Client: The target is the phosphocarrier protein HPr from Bacillota: MTSKKYVIKNTIGLHARPAALFVKKAAEFESKIKVVKDDKEADAKSIISIMALGAVKGAEIVINANGDDSESAVEALVELLDSFAE

The starting binder is an antibody Fv: VH: QVQLVQSGAEVKKPGASVKVSCKASGYTFTDYAIHWVRQAPGQGLEWVGWIDAKEGKTFYAQKFRGRVTMTRDTSISTAYMELSRLRSDDTAVYYCARPPIFEEPFAAGYWGRGTLVTVSS VL: QAVLTQPPSVSGAPGQRVTISCTGSSSNNFALMDVHWYQQLPGTAPKLLIYGNNERPSGVPDRFSGSKSGTSASLAITGLQAEDEADYYCQSWDGSTLSAVFGGGTQLTVL

Modelled complex:
Amino acid sequence: MTSKKYVIKNTIGLHARPAALFVKKAAEFESKIKVVKDDKEADAKSIISIMALGAVKGAEIVINANGDDSESAVEALVELLDSFAE
Amino acid sequence: QVQLVQSGAEVKKPGASVKVSCKASGYTFTDYAIHWVRQAPGQGLEWVGWIDAKEGKTFYAQKFRGRVTMTRDTSISTAYMELSRLRSDDTAVYYCARPPIFEEPFAAGYWGRGTLVTVSS
Amino acid sequence: QAVLTQPPSVSGAPGQRVTISCTGSSSNNFALMDVHWYQQLPGTAPKLLIYGNNERPSGVPDRFSGSKSGTSASLAITGLQAEDEADYYCQSWDGSTLSAVFGGGTQLTVL
Repeated sequence: MTSKKYVIKNTIGLHARPAALFVKKAAEFESKIKVVKDDKEADAKSIISIMALGAVKGAEIVINANGDDSESAVEALVELLDSFAE
Repeated sequence: QVQLVQSGAEVKKPGASVKVSCKASGYTFTDYAIHWVRQAPGQGLEWVGWIDAKEGKTFYAQKFRGRVTMTRDTSISTAYMELSRLRSDDTAVYYCARPPIFEEPFAAGYWGRGTLVTVSS
Repeated sequence: QAVLTQPPSVSGAPGQRVTISCTGSSSNNFALMDVHWYQQLPGTAPKLLIYGNNERPSGVPDRFSGSKSGTSASLAITGLQAEDEADYYCQSWDGSTLSAVFGGGTQLTVL
């Protein structure tokens, strides 16, 4: 199991196209991936769950991955999150 | 190849409920959300909400919260929309639709033919 | 919250070029969101013409194109044909209400 805290940096957060790209990236991995914010948990491979999380700029999230590719999954998702411009 | 086949037209009285079905074929049903969109006669398109076929998670437009319920049955690849406490201004064609590609979940790429729901006394 | 404004109607002659505008209310949210376009022929379900501002699904002719700049998006139709006579809707996503939003539609008449 791999776990990583992340503070959302981009203006729109995990909404709209950033959310779709995040979900697409998560779906590339075999691991089960969850994103946690304020005791809410979202399946990282579900666009509706991610949108409902309400992860805006400044929100602290935890990315949890469980599976053989869990370290690669978390690394890729953090790299993607870092790549989002305003 | 991708098809969304909707249930037939319905005539309802005010205060009743209606449940519209949308049977999907030609793709892996659980890979995509299903949008529901309605269109009153002579009017524009109005988004009702969407459902994640895999997890069954839903989100509804504010106008419909408390009256709409969206569900799905993954064993028969079918999505449902139920609208309760019907009133005359709910008369519309109700469409189900699937995104064009996985990466563009916010657009409606493949559409059912629509289900006319008529609410009259 | 977001309102997508389209002209109620446009017209053009066969072979000509027409454009249909889609303008978001003064929300910076719209400037960050993609716009999608639909054609609805009379008595039929809508058909996706453009997604992601400028992407054509398979089977849509290249005489249909989309663009977006800031709070304004545009659908262009070149080589106008009689069968293009239809209603056209833009659609985007309102991040504040977590909902899809459609424009009011534009009736295209081919003269």

Where does it sit?

Consultant: On the target's helical residues from Arg17 to Lys24 and Ile47 to Ala52, plus neighbouring loop residues such as Ile12, His15, Ala16 and Ser46. I mark antibody residues HC or LC for heavy or light chain, numbered sequentially along each; unmarked residues are the target's. All structures and binding effects here are computed, with no experimental test.

Client: The first trial is LC D34Y, where the aspartate only grazes Arg17. What happens?

Consultant: Predicted binding is about the same. The tyrosine rests against Ala16 and Arg17, apparently without net benefit. The starting design remains the parent, meaning the best so far, on which each trial builds.

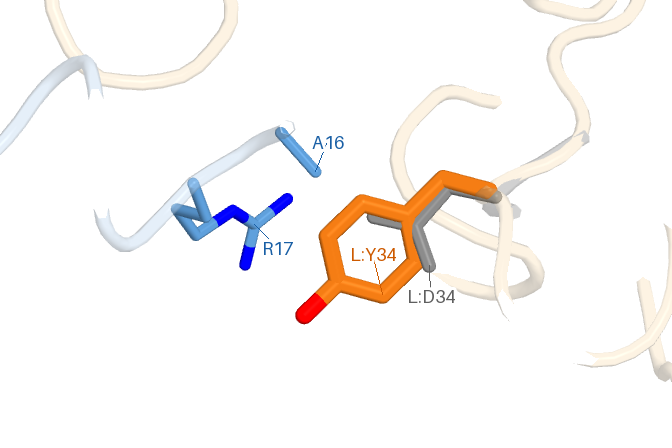
LC D34Y beside Ala16 and Arg17, with the old binder overlaid on the new pose: old side chain gray, new orange, target residues blue. Dashes in these pictures mark polar contacts in a single prediction; the description keeps to bonds found in a majority of the models.

Client: HC Asp52 hydrogen-bonds to Ser46 and touches Ile48. What about D52M?

Consultant: That is expected to hurt. No reliable pose emerges, so the new contacts are unknown, but methionine probably cannot replace the carboxylate's bond to the serine hydroxyl.

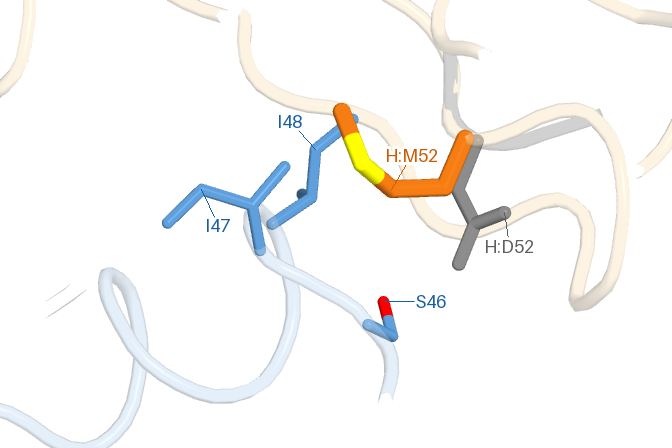
HC D52M overlaid on the parent's pose, with Ser46, Ile47 and Ile48.

Client: And HC P105H? The proline lies against Ala20 and Ile47.

Consultant: It is also expected to hurt, and the binder's placement is uncertain. Proline may shape CDR-H3 while fitting a surface that suits a larger, polar ring poorly.

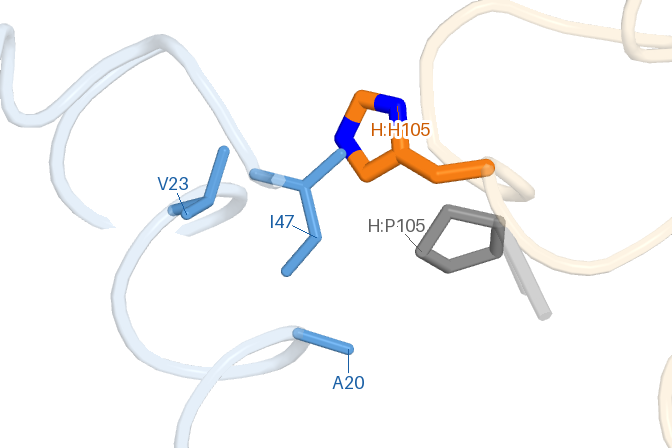
HC P105H with Ala20, Val23 and Ile47.

Client: Next come HC W50F, K57L and E103Y together. HC Trp50 touches Ile47 and Ile48, HC Lys57 touches Ile48, and HC Glu103 forms a salt bridge with Lys24.

Consultant: The combination is expected to hurt, again without a dependable pose. A smaller aromatic ring or the missing charge pair could be responsible, but no single mutation can be blamed.

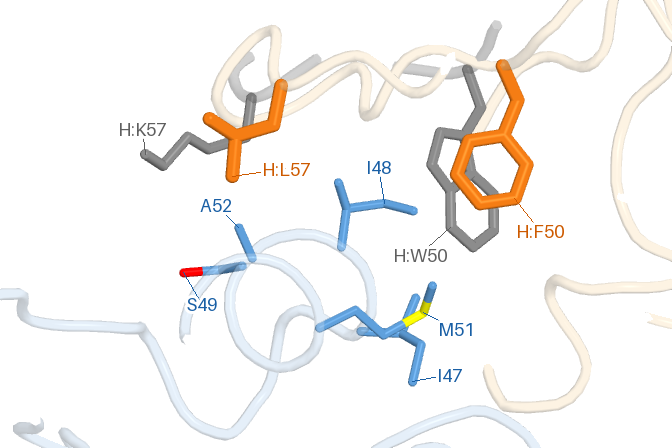
HC K57L and W50F with Ile47, Ile48, Ser49, Met51 and Ala52.

Client: What of LC M33Y, where methionine contacts Ile12 and Ala16?

Consultant: This is expected to help greatly, and it becomes the parent. The tyrosine keeps the Ala16 contact but not the one with Ile12, so contacts alone don't explain the gain. Perhaps a rigid ring fits this loop better than a flexible chain.

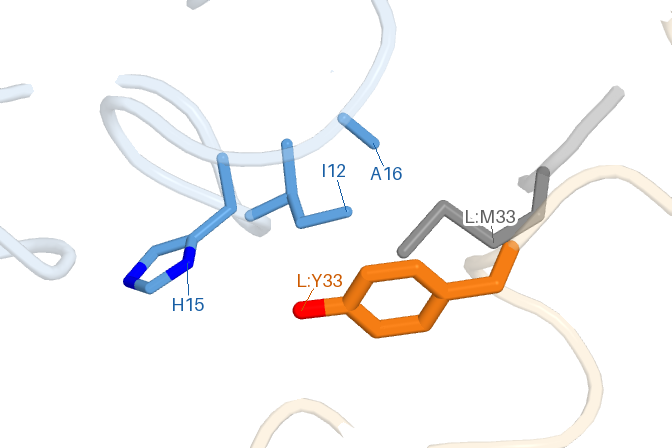
LC M33Y with Ile12, His15 and Ala16.

Client: Next door, LC Leu32 leans on Ile12. How does L32H fare?

Consultant: It is expected to help and is carried forward. Histidine still meets Ile12, while LC Tyr33 gains a hydrogen bond to the backbone of Ala16. The benefit may come from positioning that neighbour.

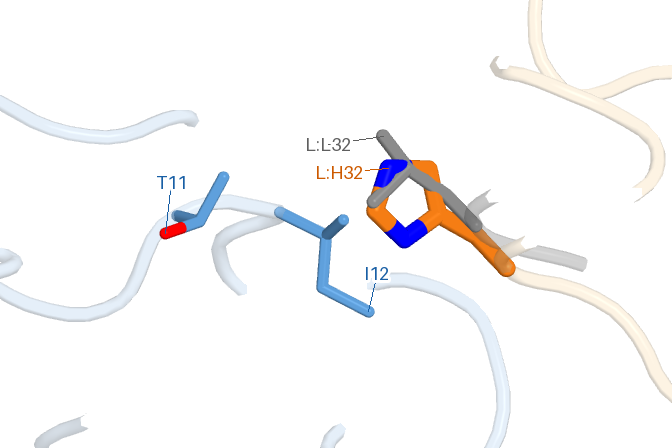
LC L32H with Thr11 and Ile12.

Client: HC Ala53 has no lasting contact with the target. Does A53P matter?

Consultant: Little change is expected, so the parent stays. Proline doesn't engage the target either, and HC Glu55 loses its contact with Asp43 at no apparent cost.

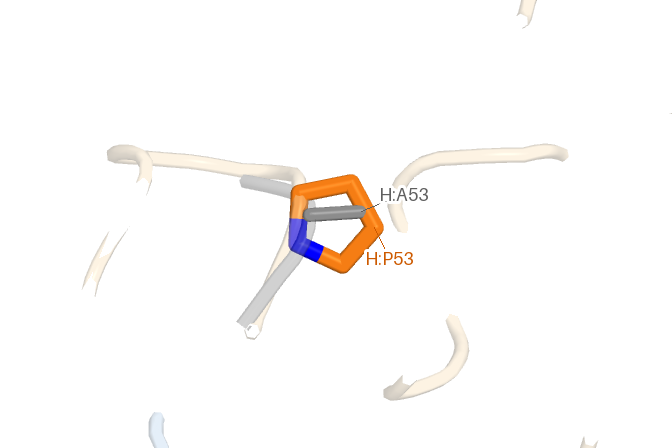
HC A53P, with no target residue near enough to show.

Client: Now HC E55D, HC A108L and LC W93F. The glutamate sits against the like-charged Asp43, the alanine has no stable contact, and the tryptophan just brushes Met51.

Consultant: Together they are expected to help, and all three enter the parent. HC Asp55 hydrogen-bonds to Ser46, LC Phe93 settles against His15 and Met51, and HC Leu108 stays off the target. Elsewhere, HC Trp50 reaches Met51, HC Lys57 hydrogen-bonds to Ser49, and HC Phe102 trades Ala27 for Ala20. HC Glu103 loses its packing against Lys24, and HC Pro105 leaves Ile47.

The shorter acid plausibly eases repulsion, and the smaller ring may seat better, but their contributions can't be separated.

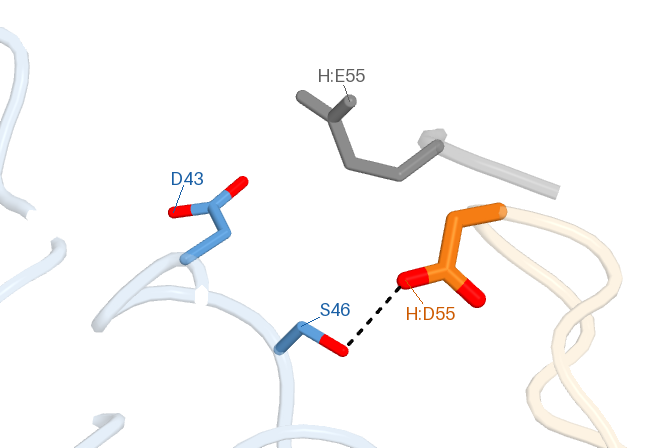
HC E55D with Asp43 and Ser46.

Client: HC Thr58 hardly reaches Ile48. What does T58Y do?

Consultant: The prediction is essentially unchanged, and threonine stays. Tyrosine makes the same marginal contact, suggesting that extra bulk here finds nothing to grip.

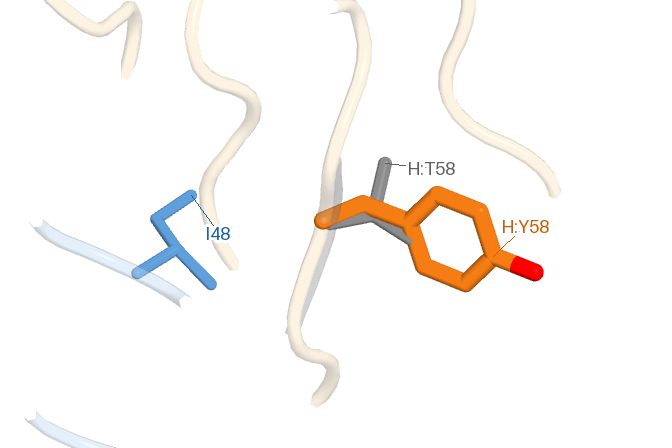
HC T58Y with Ile48.

Client: Consider HC F102M with LC Y33P and D34G. In this parent, HC Phe102 covers Ala20, Val23 and Lys24. LC Tyr33 touches Ile12 and His15, hydrogen-bonding to the latter, and LC Asp34 has a salt bridge to Arg17.

Consultant: That set is expected to hurt badly. Methionine only skims Ala20, proline retains just Ile12, and glycine has no steady partner. Losing two aromatic surfaces, a hydrogen bond and a charge pair probably explains it, in unknown shares.

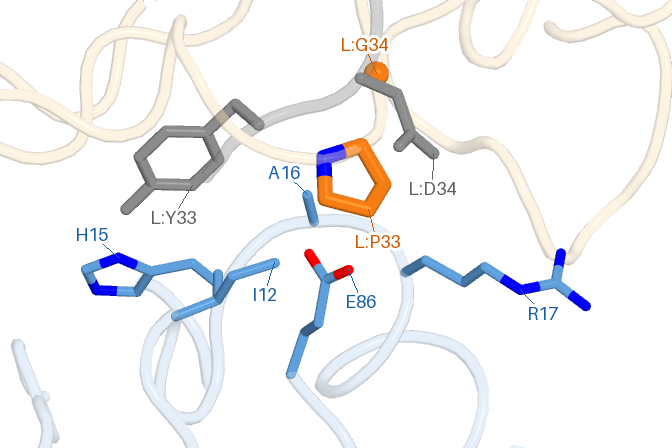
LC Y33P and D34G with Ile12, His15, Ala16, Arg17 and Glu86.

Client: LC His32 now lies against Thr11 and Ile12. How about H32Y?

Consultant: It is expected to be neutral, so histidine is kept. Tyrosine touches the same residues, and either ring seems to serve.

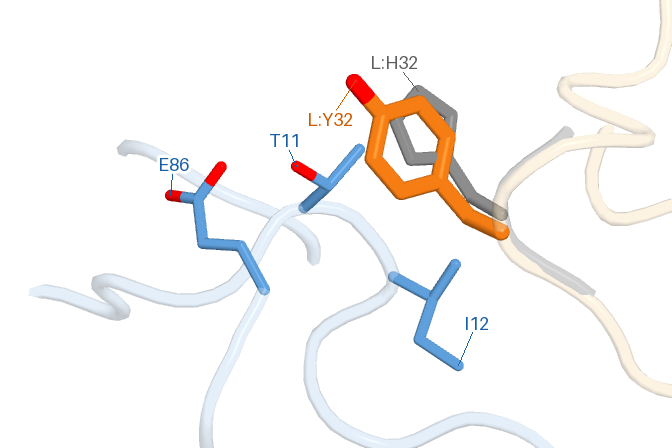
LC H32Y with Thr11, Ile12 and Glu86.

Client: And HC W50L alone? The tryptophan spans Ile47, Ile48 and Met51.

Consultant: This one is expected to hurt a great deal. Leucine holds only Ile48, and HC Pro105 regaining Ile47 doesn't compensate. Being hydrophobic seems insufficient: the patch probably needs the breadth of the indole ring. That would fit the earlier trial containing HC W50F too.

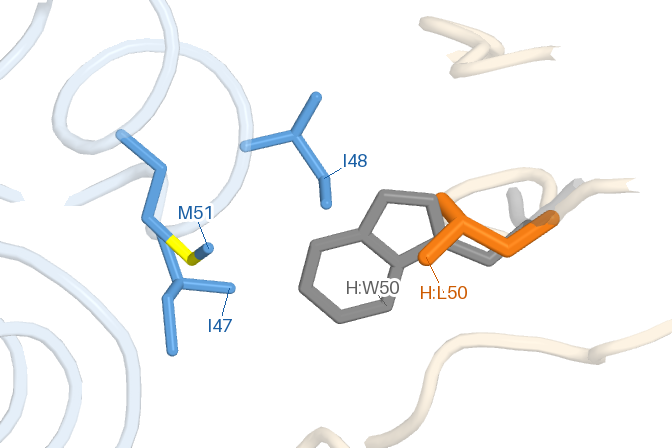
HC W50L with Ile47, Ile48 and Met51.

Client: What about HC I51L, D52G and K54P? The isoleucine grazes Ile48, the aspartate rests on it, and the lysine hydrogen-bonds to the backbone of Lys45.

Consultant: They are expected to hurt severely. Leucine loses touch with the target, while glycine scarcely meets Ile48 and proline scarcely meets Lys45. HC Phe102 also loses Val23, although HC Pro105 gains Ile47 and LC Phe93 gains Ala16. Glycine loosens a backbone and proline constrains it, so the set may distort CDR-H2 as well as remove contacts.

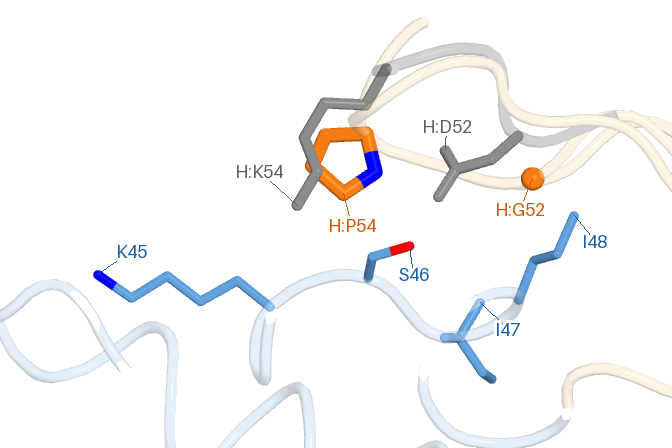
HC D52G and K54P with Lys45, Ser46, Ile47 and Ile48.

Client: Take HC D55H, HC F59L and LC L98T. The aspartate hydrogen-bonds to Ser46, the phenylalanine brushes Ile48, and the leucine sits against His15.

Consultant: The trio is expected to hurt. Histidine touches Ser46 without the hydrogen bond, and threonine leaves His15, only grazing Met51. Those losses presumably outweigh the contacts gained by HC Leu59 with Ile48 and HC Pro105 with Ile47, though none is isolated.

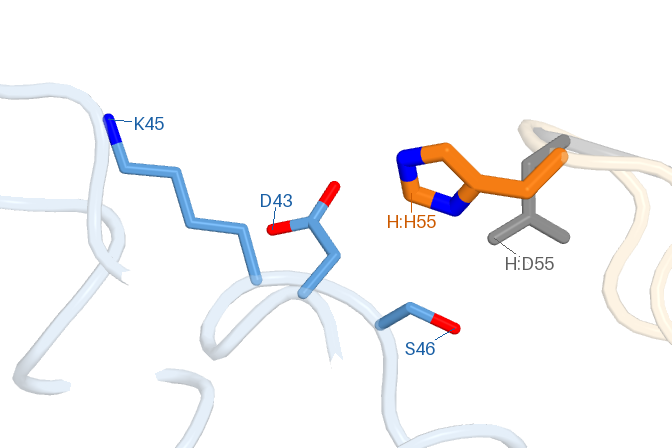
HC D55H with Asp43, Lys45 and Ser46.

Client: LC Gly95 makes glancing contact with His15. What does G95Y bring?

Consultant: It is expected to hurt. Tyrosine's contact with His15 is just as faint, so the interface offers no explanation. CDR-L3 may depend on glycine's backbone freedom.

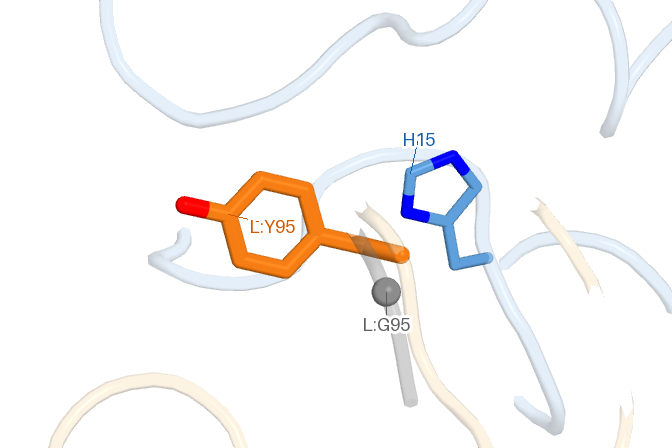
LC G95Y with His15.

Client: Which design comes out best overall?

Consultant: The one carrying HC E55D and A108L with LC L32H, M33Y and W93F. It is predicted to bind far better than the start, with a confidently modelled interface: VH: QVQLVQSGAEVKKPGASVKVSCKASGYTFTDYAIHWVRQAPGQGLEWVGWIDAKDGKTFYAQKFRGRVTMTRDTSISTAYMELSRLRSDDTAVYYCARPPIFEEPFALGYWGRGTLVTVSS VL: QAVLTQPPSVSGAPGQRVTISCTGSSSNNFAHYDVHWYQQLPGTAPKLLIYGNNERPSGVPDRFSGSKSGTSASLAITGLQAEDEADYYCQSFDGSTLSAVFGGGTQLTVL

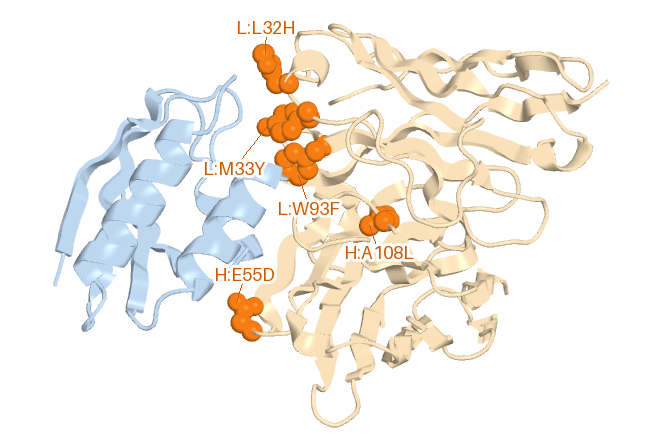
The whole final complex, target pale blue and binder pale orange, with side chains that differ from the start as orange spheres.

Client: So what does this target want from a binder?

Consultant: The predictions favor rings over its exposed nonpolar surfaces. HC Trp50 covers Ile47, Ile48 and Met51, with HC Phe106 and LC Phe93 also on Met51, while HC Phe102 and Pro105 flank Ala20. On the loop from Thr11 to Ala16, they favor tyrosine at LC 33 and histidine or tyrosine at LC 32. Single mutations make the strongest case for HC Trp50 and LC Tyr33.

Around these, the favored design has matched polar partners. HC Glu103 pairs with Lys24, and HC Glu104 and LC Asp34 with Arg17, though tyrosine is tolerated at LC 34 in the starting design. HC Lys54, Asp55 and Lys57 hydrogen-bond to the Lys45 backbone, Ser46 and Ser49, respectively.

The predictions argue against shrinking HC Trp50, against the tested replacements for HC Asp52, HC Pro105 and LC Gly95, and against combinations that put glycine and proline in place of contacting loop residues. Added bulk at the fringe, as at HC 58, brings no expected gain.